# A nanobody against a HicB-like antitoxin

The target was a HicB-like antitoxin domain-containing protein from Vagococcus: MVVEYVALFKKKEDQYIVSFPDIPDPTTEGESLESAKLNAIECLKFSLSSEKKLPKSSEMDTLEGKYHQYILSLIQVEL

The starting binder was a nanobody of 117 residues: QVQLQESGGGLVEAGGSLRLSCLGSGLIFSIYLMGWFRQAPGKEREFVASIKSSDGSTNYADSVKGRFTISRDNAKNTVYLQMSSLKPEDTAVYYCAGAPRGRPMVWGQGTQVTVSS

The site combined a helical stretch of the target, from Asn39 to Ser50, with the loop residues Asp25, Pro26, Thr27, Glu51 and Lys52 and the strand residues Thr28 and Glu29. At the start, all three of the binder's CDRs and several framework residues touched it, many of them gathering around the target's Phe46. Numbering runs sequentially along each chain and follows no antibody scheme.

All structures and binding outcomes here were computed, and none came from an experiment. Each trial edited the current lead, initially the starting design, and was compared with it.

## CDR1 and CDR3 around the target's Phe46

Trial 1 made G35V in CDR1, and predicted binding strength was far lower than for the current lead. Gly35 had only grazed the target's Phe46, and with valine no reliable pose emerged. Glycine has no side chain, so a light contact need not have meant spare room.

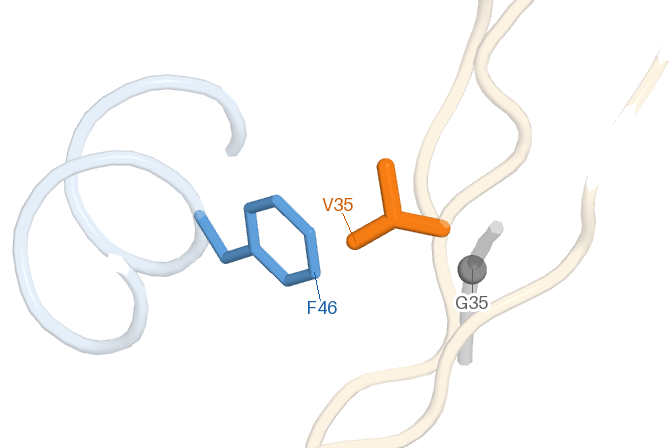
G35V beside the target's Phe46, with the old side chain in gray, the new one in orange and target residues in blue. Each close-up shows one of several predicted models, with close polar atoms joined by dashes; the text follows the consensus of the predictions, so the two can differ.

Trial 2 made P100I in CDR3, and computed affinity held about steady. Isoleucine, like proline, merely brushed the target's Asp25 and Pro26, offering little hydrophobic surface to them. The binder's Arg101 gained packing on Asp25 and its Arg103 a backbone hydrogen bond with Thr27, without net benefit. The edit was not kept.

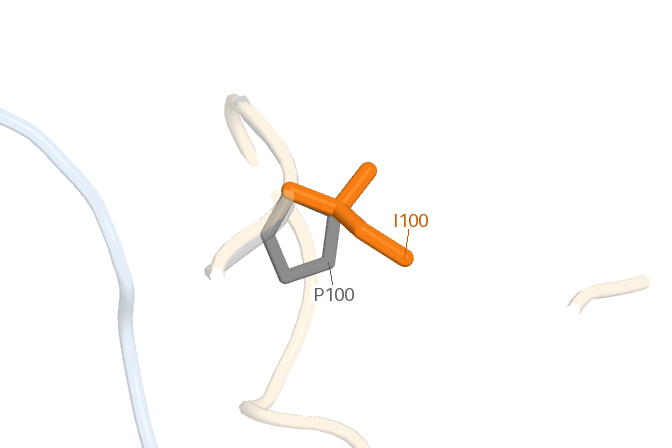
P100I, with no target residue near enough to be drawn.

Under L33F, the CDR1 edit of trial 3, modelled binding was much worse. Leu33 had rested against the target's Phe46 and Ser50, whereas the phenylalanine variant could not be placed with confidence. A rigid ring was apparently a poor substitute for leucine's branched shape.

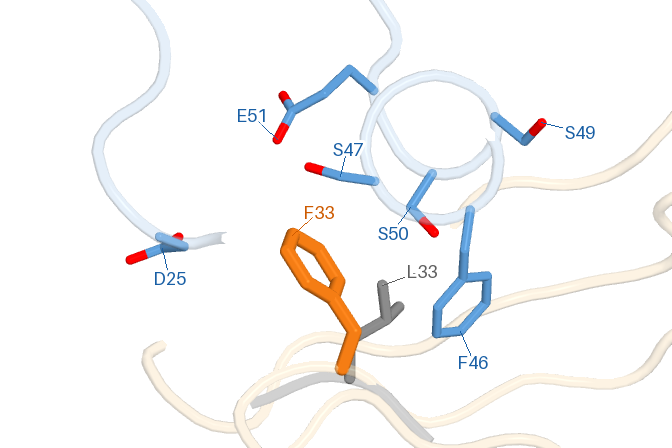
L33F with the target's Asp25, Phe46, Ser47, Ser49, Ser50 and Glu51.

Trial 4 gave the G35Y variant, which was predicted to bind far more weakly. Glycine's light touch on the target's Phe46 again gave way to an uncertain pose, consistent with crowding by the added side chain.

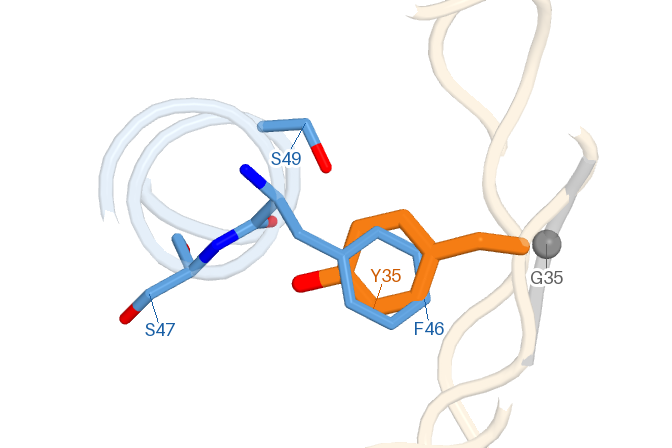
The G35Y variant laid onto the earlier pose, with the target's Phe46, Ser47 and Ser49.

Trial 5 made A99L in CDR3, and predicted binding strength rose far above that of the current lead. Alanine had packed on the target's Pro26 and Phe46; leucine kept both and reached Ser47, probably filling hydrophobic space that a methyl group had left open. The binder's Phe47 also gained contact with the target's Lys45. The improvement came although the binder's Tyr32 and Gly102 lost hydrogen bonds to Asp25 and its Arg45 stopped packing on Glu42. This variant became the current lead.

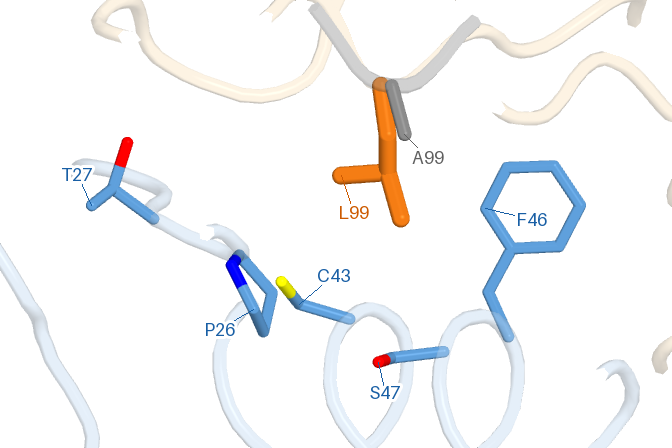
A99L with the target's Pro26, Thr27, Cys43, Phe46 and Ser47.

Trial 6 made L99V, and computed affinity fell sharply relative to the new lead. Valine retained the target's Phe46 but lost Pro26 and Ser47, which suggested that it lacked leucine's reach. Elsewhere, a salt bridge formed between the binder's Lys52 and the target's Glu51, while that between the binder's Arg45 and the target's Glu42 disappeared.

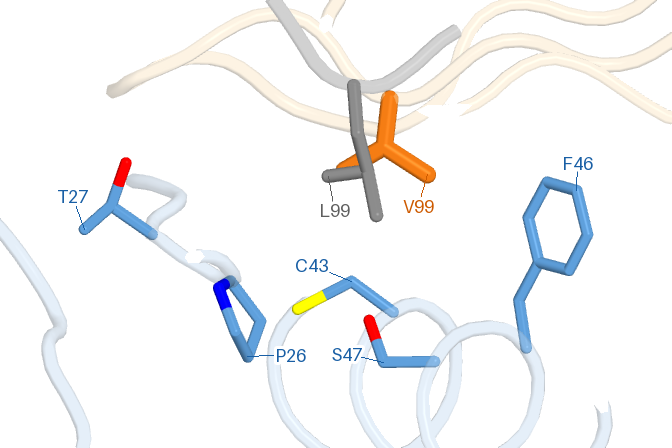
L99V with the target's Pro26, Thr27, Cys43, Phe46 and Ser47.

## CDR2 and CDR1 along the helix and loop

Under S50D, made in CDR2 in trial 7, binding was predicted to be much worse. The binder's Ser50 had packed on the target's Phe46 and hydrogen-bonded to its Ser49. Aspartate kept the packing but lost the bond, and the binder's Leu33 lost contact with the target's Ser50. Replacing a small hydroxyl with a charge beside an aromatic ring probably carried a desolvation cost.

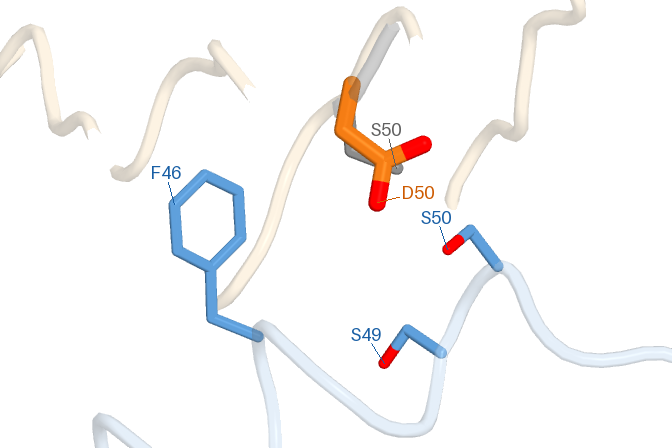
S50D with the target's Phe46, Ser49 and Ser50.

Trial 8 produced the G35D variant, which was expected to bind far less well. Where glycine had skimmed the target's Phe46, aspartate left no dependable pose. Branched, aromatic and acidic replacements had all behaved alike, pointing to a lack of space more than to any particular chemistry.

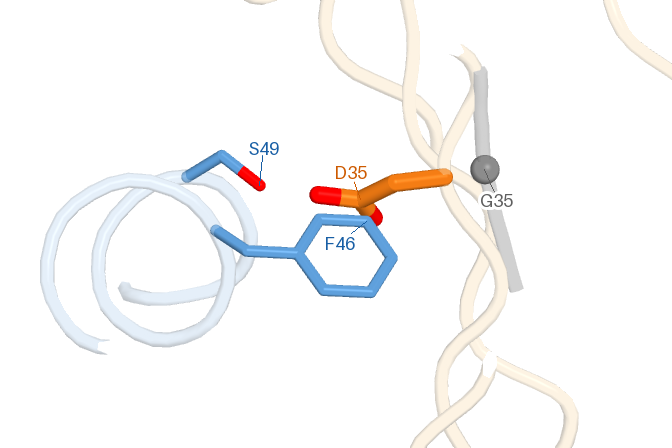
The G35D variant laid onto the earlier pose, with the target's Phe46 and Ser49.

Trial 9 made Y32M in CDR1, and modelled binding strength dropped far below that of the current lead. The aromatic tyrosine and the flexible methionine both packed on the target's Asp25, so the contacts did not explain the loss.

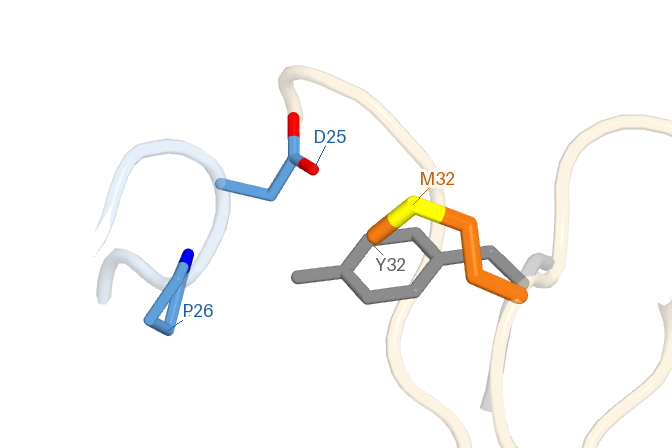
Y32M with the target's Asp25 and Pro26.

## CDR3 between the helix and strand

Trial 10 made M105V in CDR3, and predicted affinity increased over the current lead. Methionine had packed on the target's Cys43 and Phe46 and shared a backbone hydrogen bond with Thr27. Valine packed on Glu42 and Phe46 instead.

Contacts also shifted across the interface. In CDR2, the binder's Ser50 gained a hydrogen bond to the target's Ser50, its Lys52 a salt bridge with Glu51, and the backbone of its Thr58 a hydrogen bond to the target's Lys52. In the framework, Arg45 lost its salt bridge with the target's Glu42, and Phe47 left Lys45 and Phe46. The compact valine may have let the binder settle differently against the helix. The current lead now carried A99L/M105V.

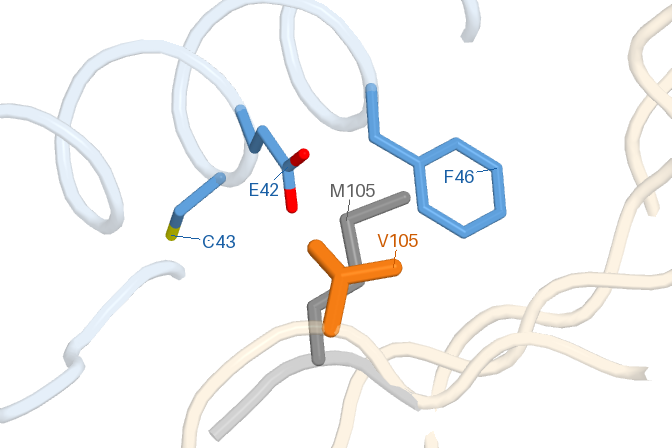
M105V with the target's Glu42, Cys43 and Phe46, the old binder laid onto the new pose.

Under L99F, in trial 11, computed binding was much worse. In the current lead, Leu99 lay against the target's Cys43 and Phe46, whereas phenylalanine touched Phe46 and Ser47. The binder's Leu33 moved from the target's Phe46 and Ser50 to Ser47, and the hydrogen bond between the two Ser50 residues was lost. The ring seemed to disturb its neighbours, so position 99 apparently needed a particular size and shape as well as hydrophobicity.

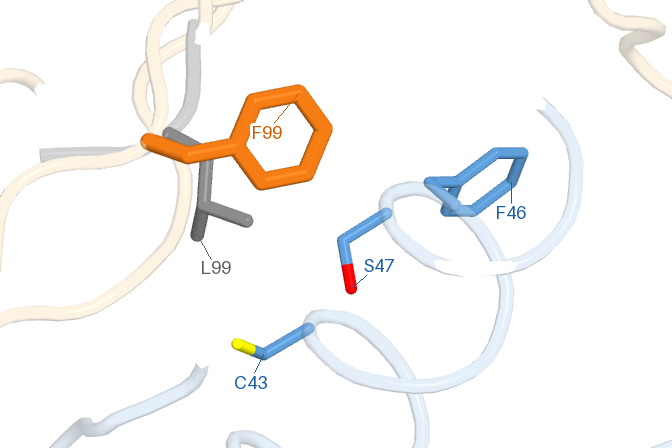
L99F with the target's Cys43, Phe46 and Ser47.

Trial 12 gave the CDR3 variant P104R, which was predicted to bind less well. Arginine preserved proline's packing on the target's Asn39 and added a salt bridge with Glu29. Exposed salt bridges often contribute little, and this one may not have repaid the loss of proline's restraint on the loop.

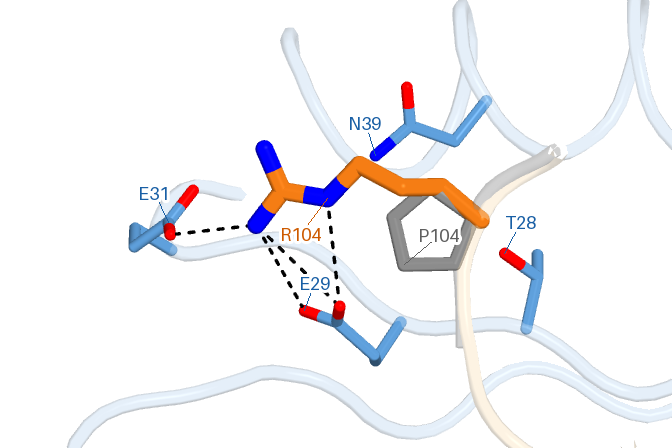
P104R with the target's Thr28, Glu29, Glu31 and Asn39.

Trial 13 made G98I in CDR3, and modelled binding strength stayed about level with the current lead. Isoleucine, like glycine, scarcely met the target's Phe46, although the binder's Tyr32 gained packing on Pro26. The added bulk probably lay mostly outside the interface, and the edit was not carried forward.

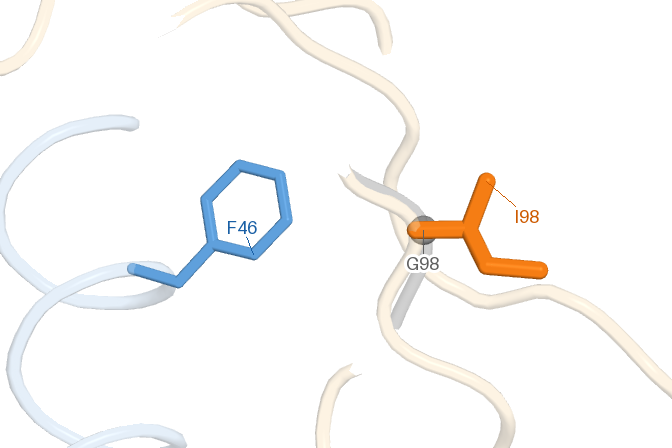
G98I beside the target's Phe46.

## The helix end and the flanking contacts

Trial 14 made N59Q in CDR2, and predicted affinity was essentially maintained. Asn59 had hydrogen-bonded to the target's Ser49 backbone and Lys52 while packing on its Ser50. Glutamine kept the packing and bonded to the Glu51 backbone instead, while the binder's Thr58 lost its bond to the target's Lys52. The longer amide seemed to find an adequate alternative partner, but the lead kept asparagine.

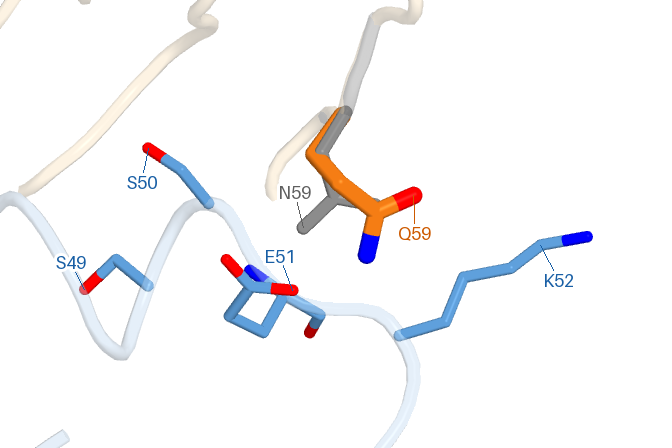
N59Q with the target's Ser49, Ser50, Glu51 and Lys52.

Under L33E, in trial 15, binding was computed to be far worse. Leucine's packing on the target's Phe46 and Ser50 gave way to a complex with no trustworthy pose. A carboxylate was probably ill suited to a place that leucine had shielded from water.

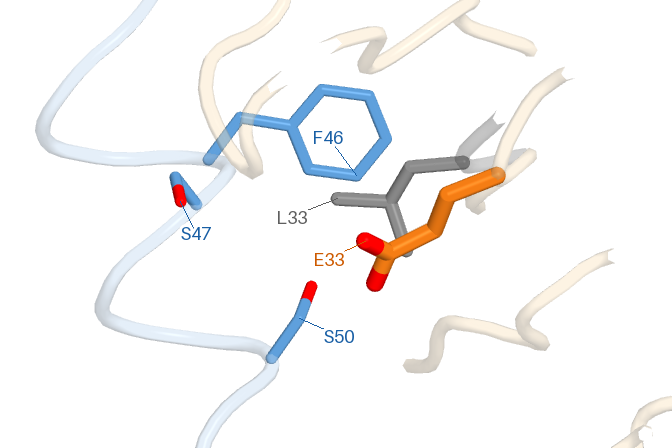
The L33E variant laid onto the earlier pose, with the target's Phe46, Ser47 and Ser50.

Trial 16 produced the L33W variant, which was predicted to bind much more weakly. Tryptophan still packed on the target's Phe46 and Ser50, but the binder's Lys52 lost its salt bridge with Glu51, and its Asn59 lost the bond to the target's Lys52. The large ring may have displaced CDR2. Together, the edits at position 33 suggested a need for a nonpolar side chain of leucine's shape.

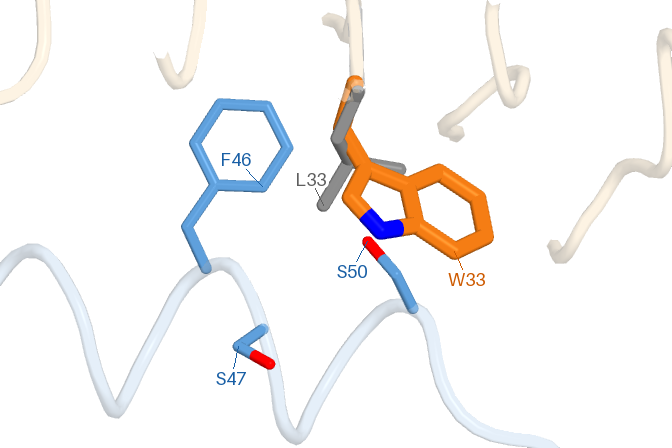
L33W with the target's Phe46, Ser47 and Ser50.

Trial 17 made P104T, and expected binding strength was lower than for the current lead. Threonine packed on the target's Asn39 as proline had, but the binder's neighbouring Arg103 lost its salt bridge with Glu29. As with arginine, the likeliest reading was that proline had helped hold CDR3 in shape.

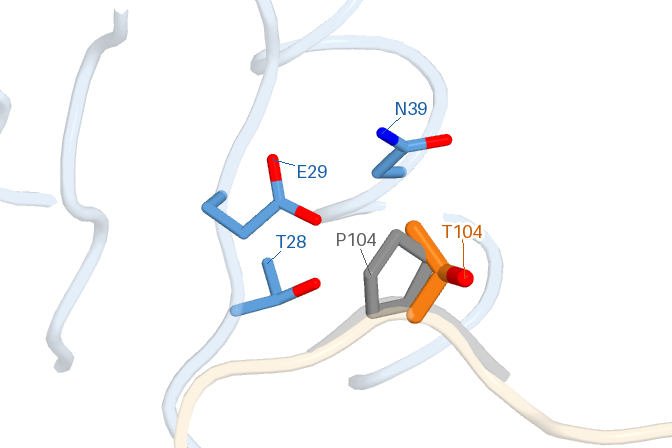
P104T with the target's Thr28, Glu29 and Asn39.

Trial 18 made S50L, and modelled affinity decreased steeply. Leucine exchanged serine's hydrogen bond to the target's Ser50 for packing on Phe46, Ser49 and Ser50. Meanwhile the binder's Lys52 lost its salt bridge, Thr58 its hydrogen bond and Asn59 its packing on the target's Ser50. With aspartate also disfavored, this position appeared to suit a small, neutral hydrogen-bonding group.

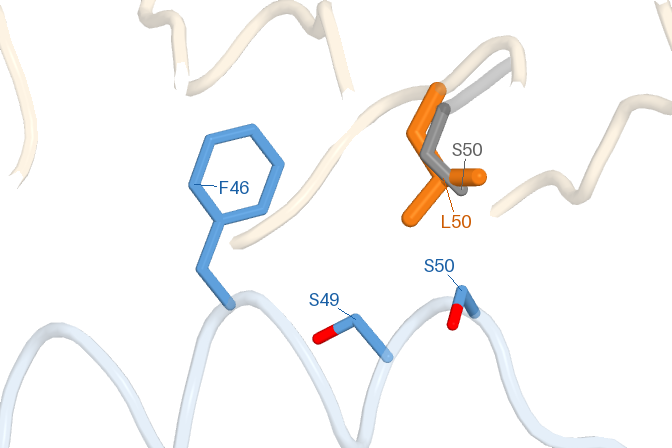
S50L with the target's Phe46, Ser49 and Ser50.

Under Y32L, in trial 19, predicted binding was about the same, and the lead kept tyrosine. Leucine packed on the target's Asp25 as tyrosine had, so an aromatic ring seemed unnecessary. Why leucine was tolerated and methionine was not remained unclear from the contacts.

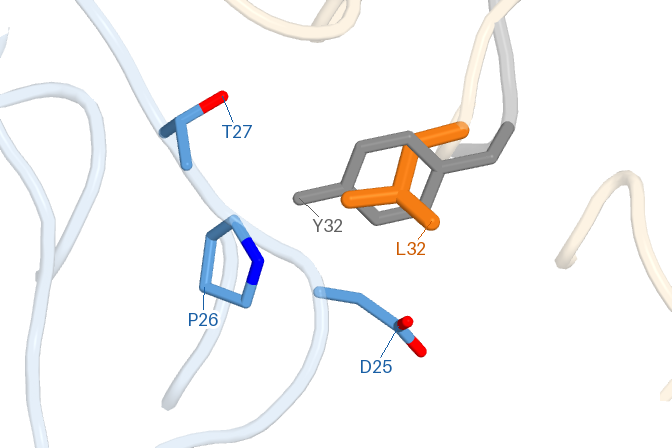
Y32L with the target's Asp25, Pro26 and Thr27.

## What the target wants from a binder

The best design overall carried A99L/M105V. It had a confidently modelled interface and was predicted to bind far better than the start.

Its sequence was: QVQLQESGGGLVEAGGSLRLSCLGSGLIFSIYLMGWFRQAPGKEREFVASIKSSDGSTNYADSVKGRFTISRDNAKNTVYLQMSSLKPEDTAVYYCAGLPRGRPVVWGQGTQVTVSS

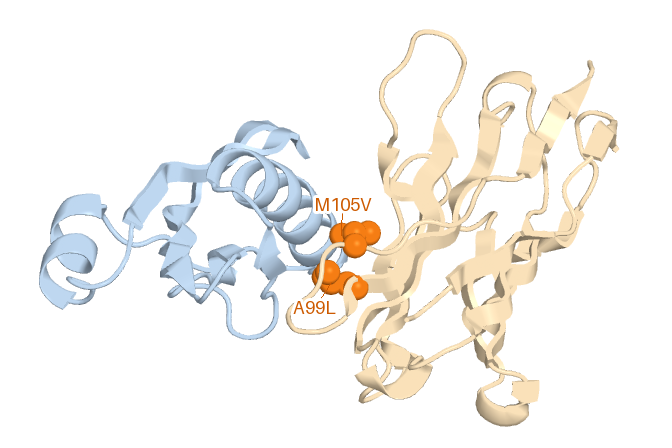
The whole final complex, with the target in pale blue, the binder in pale orange and the side chains changed by A99L/M105V as orange spheres.

The predictions favored a close, nonpolar fit around the target's Phe46, with leucine at binder positions 33 and 99, valine at 105 and glycine at 35. The binder's Phe37 and Ala97 also packed on that ring, though neither was varied.

Around this core, the modelled contacts were largely polar. The binder's small Ser50, its Lys52 and Thr58, and an amide at 59 met the target's Ser49 to Lys52. On the other side, the binder's Arg101, Gly102 and Arg103 engaged Asp25 and Thr27 to Glu29, while Trp107 bonded to Glu42. Proline was preferred at 104, and tyrosine or leucine at 32. Positions 98 and 100 accepted isoleucine without gain.

The predictions argued against adding a side chain at 35, aromatic rings at 33 or 99, the shorter valine at 99, acidic groups at 33 or 50, leucine at 50 and methionine at 32. They favored side chains that fitted around Phe46 while leaving the neighbouring polar contacts in place.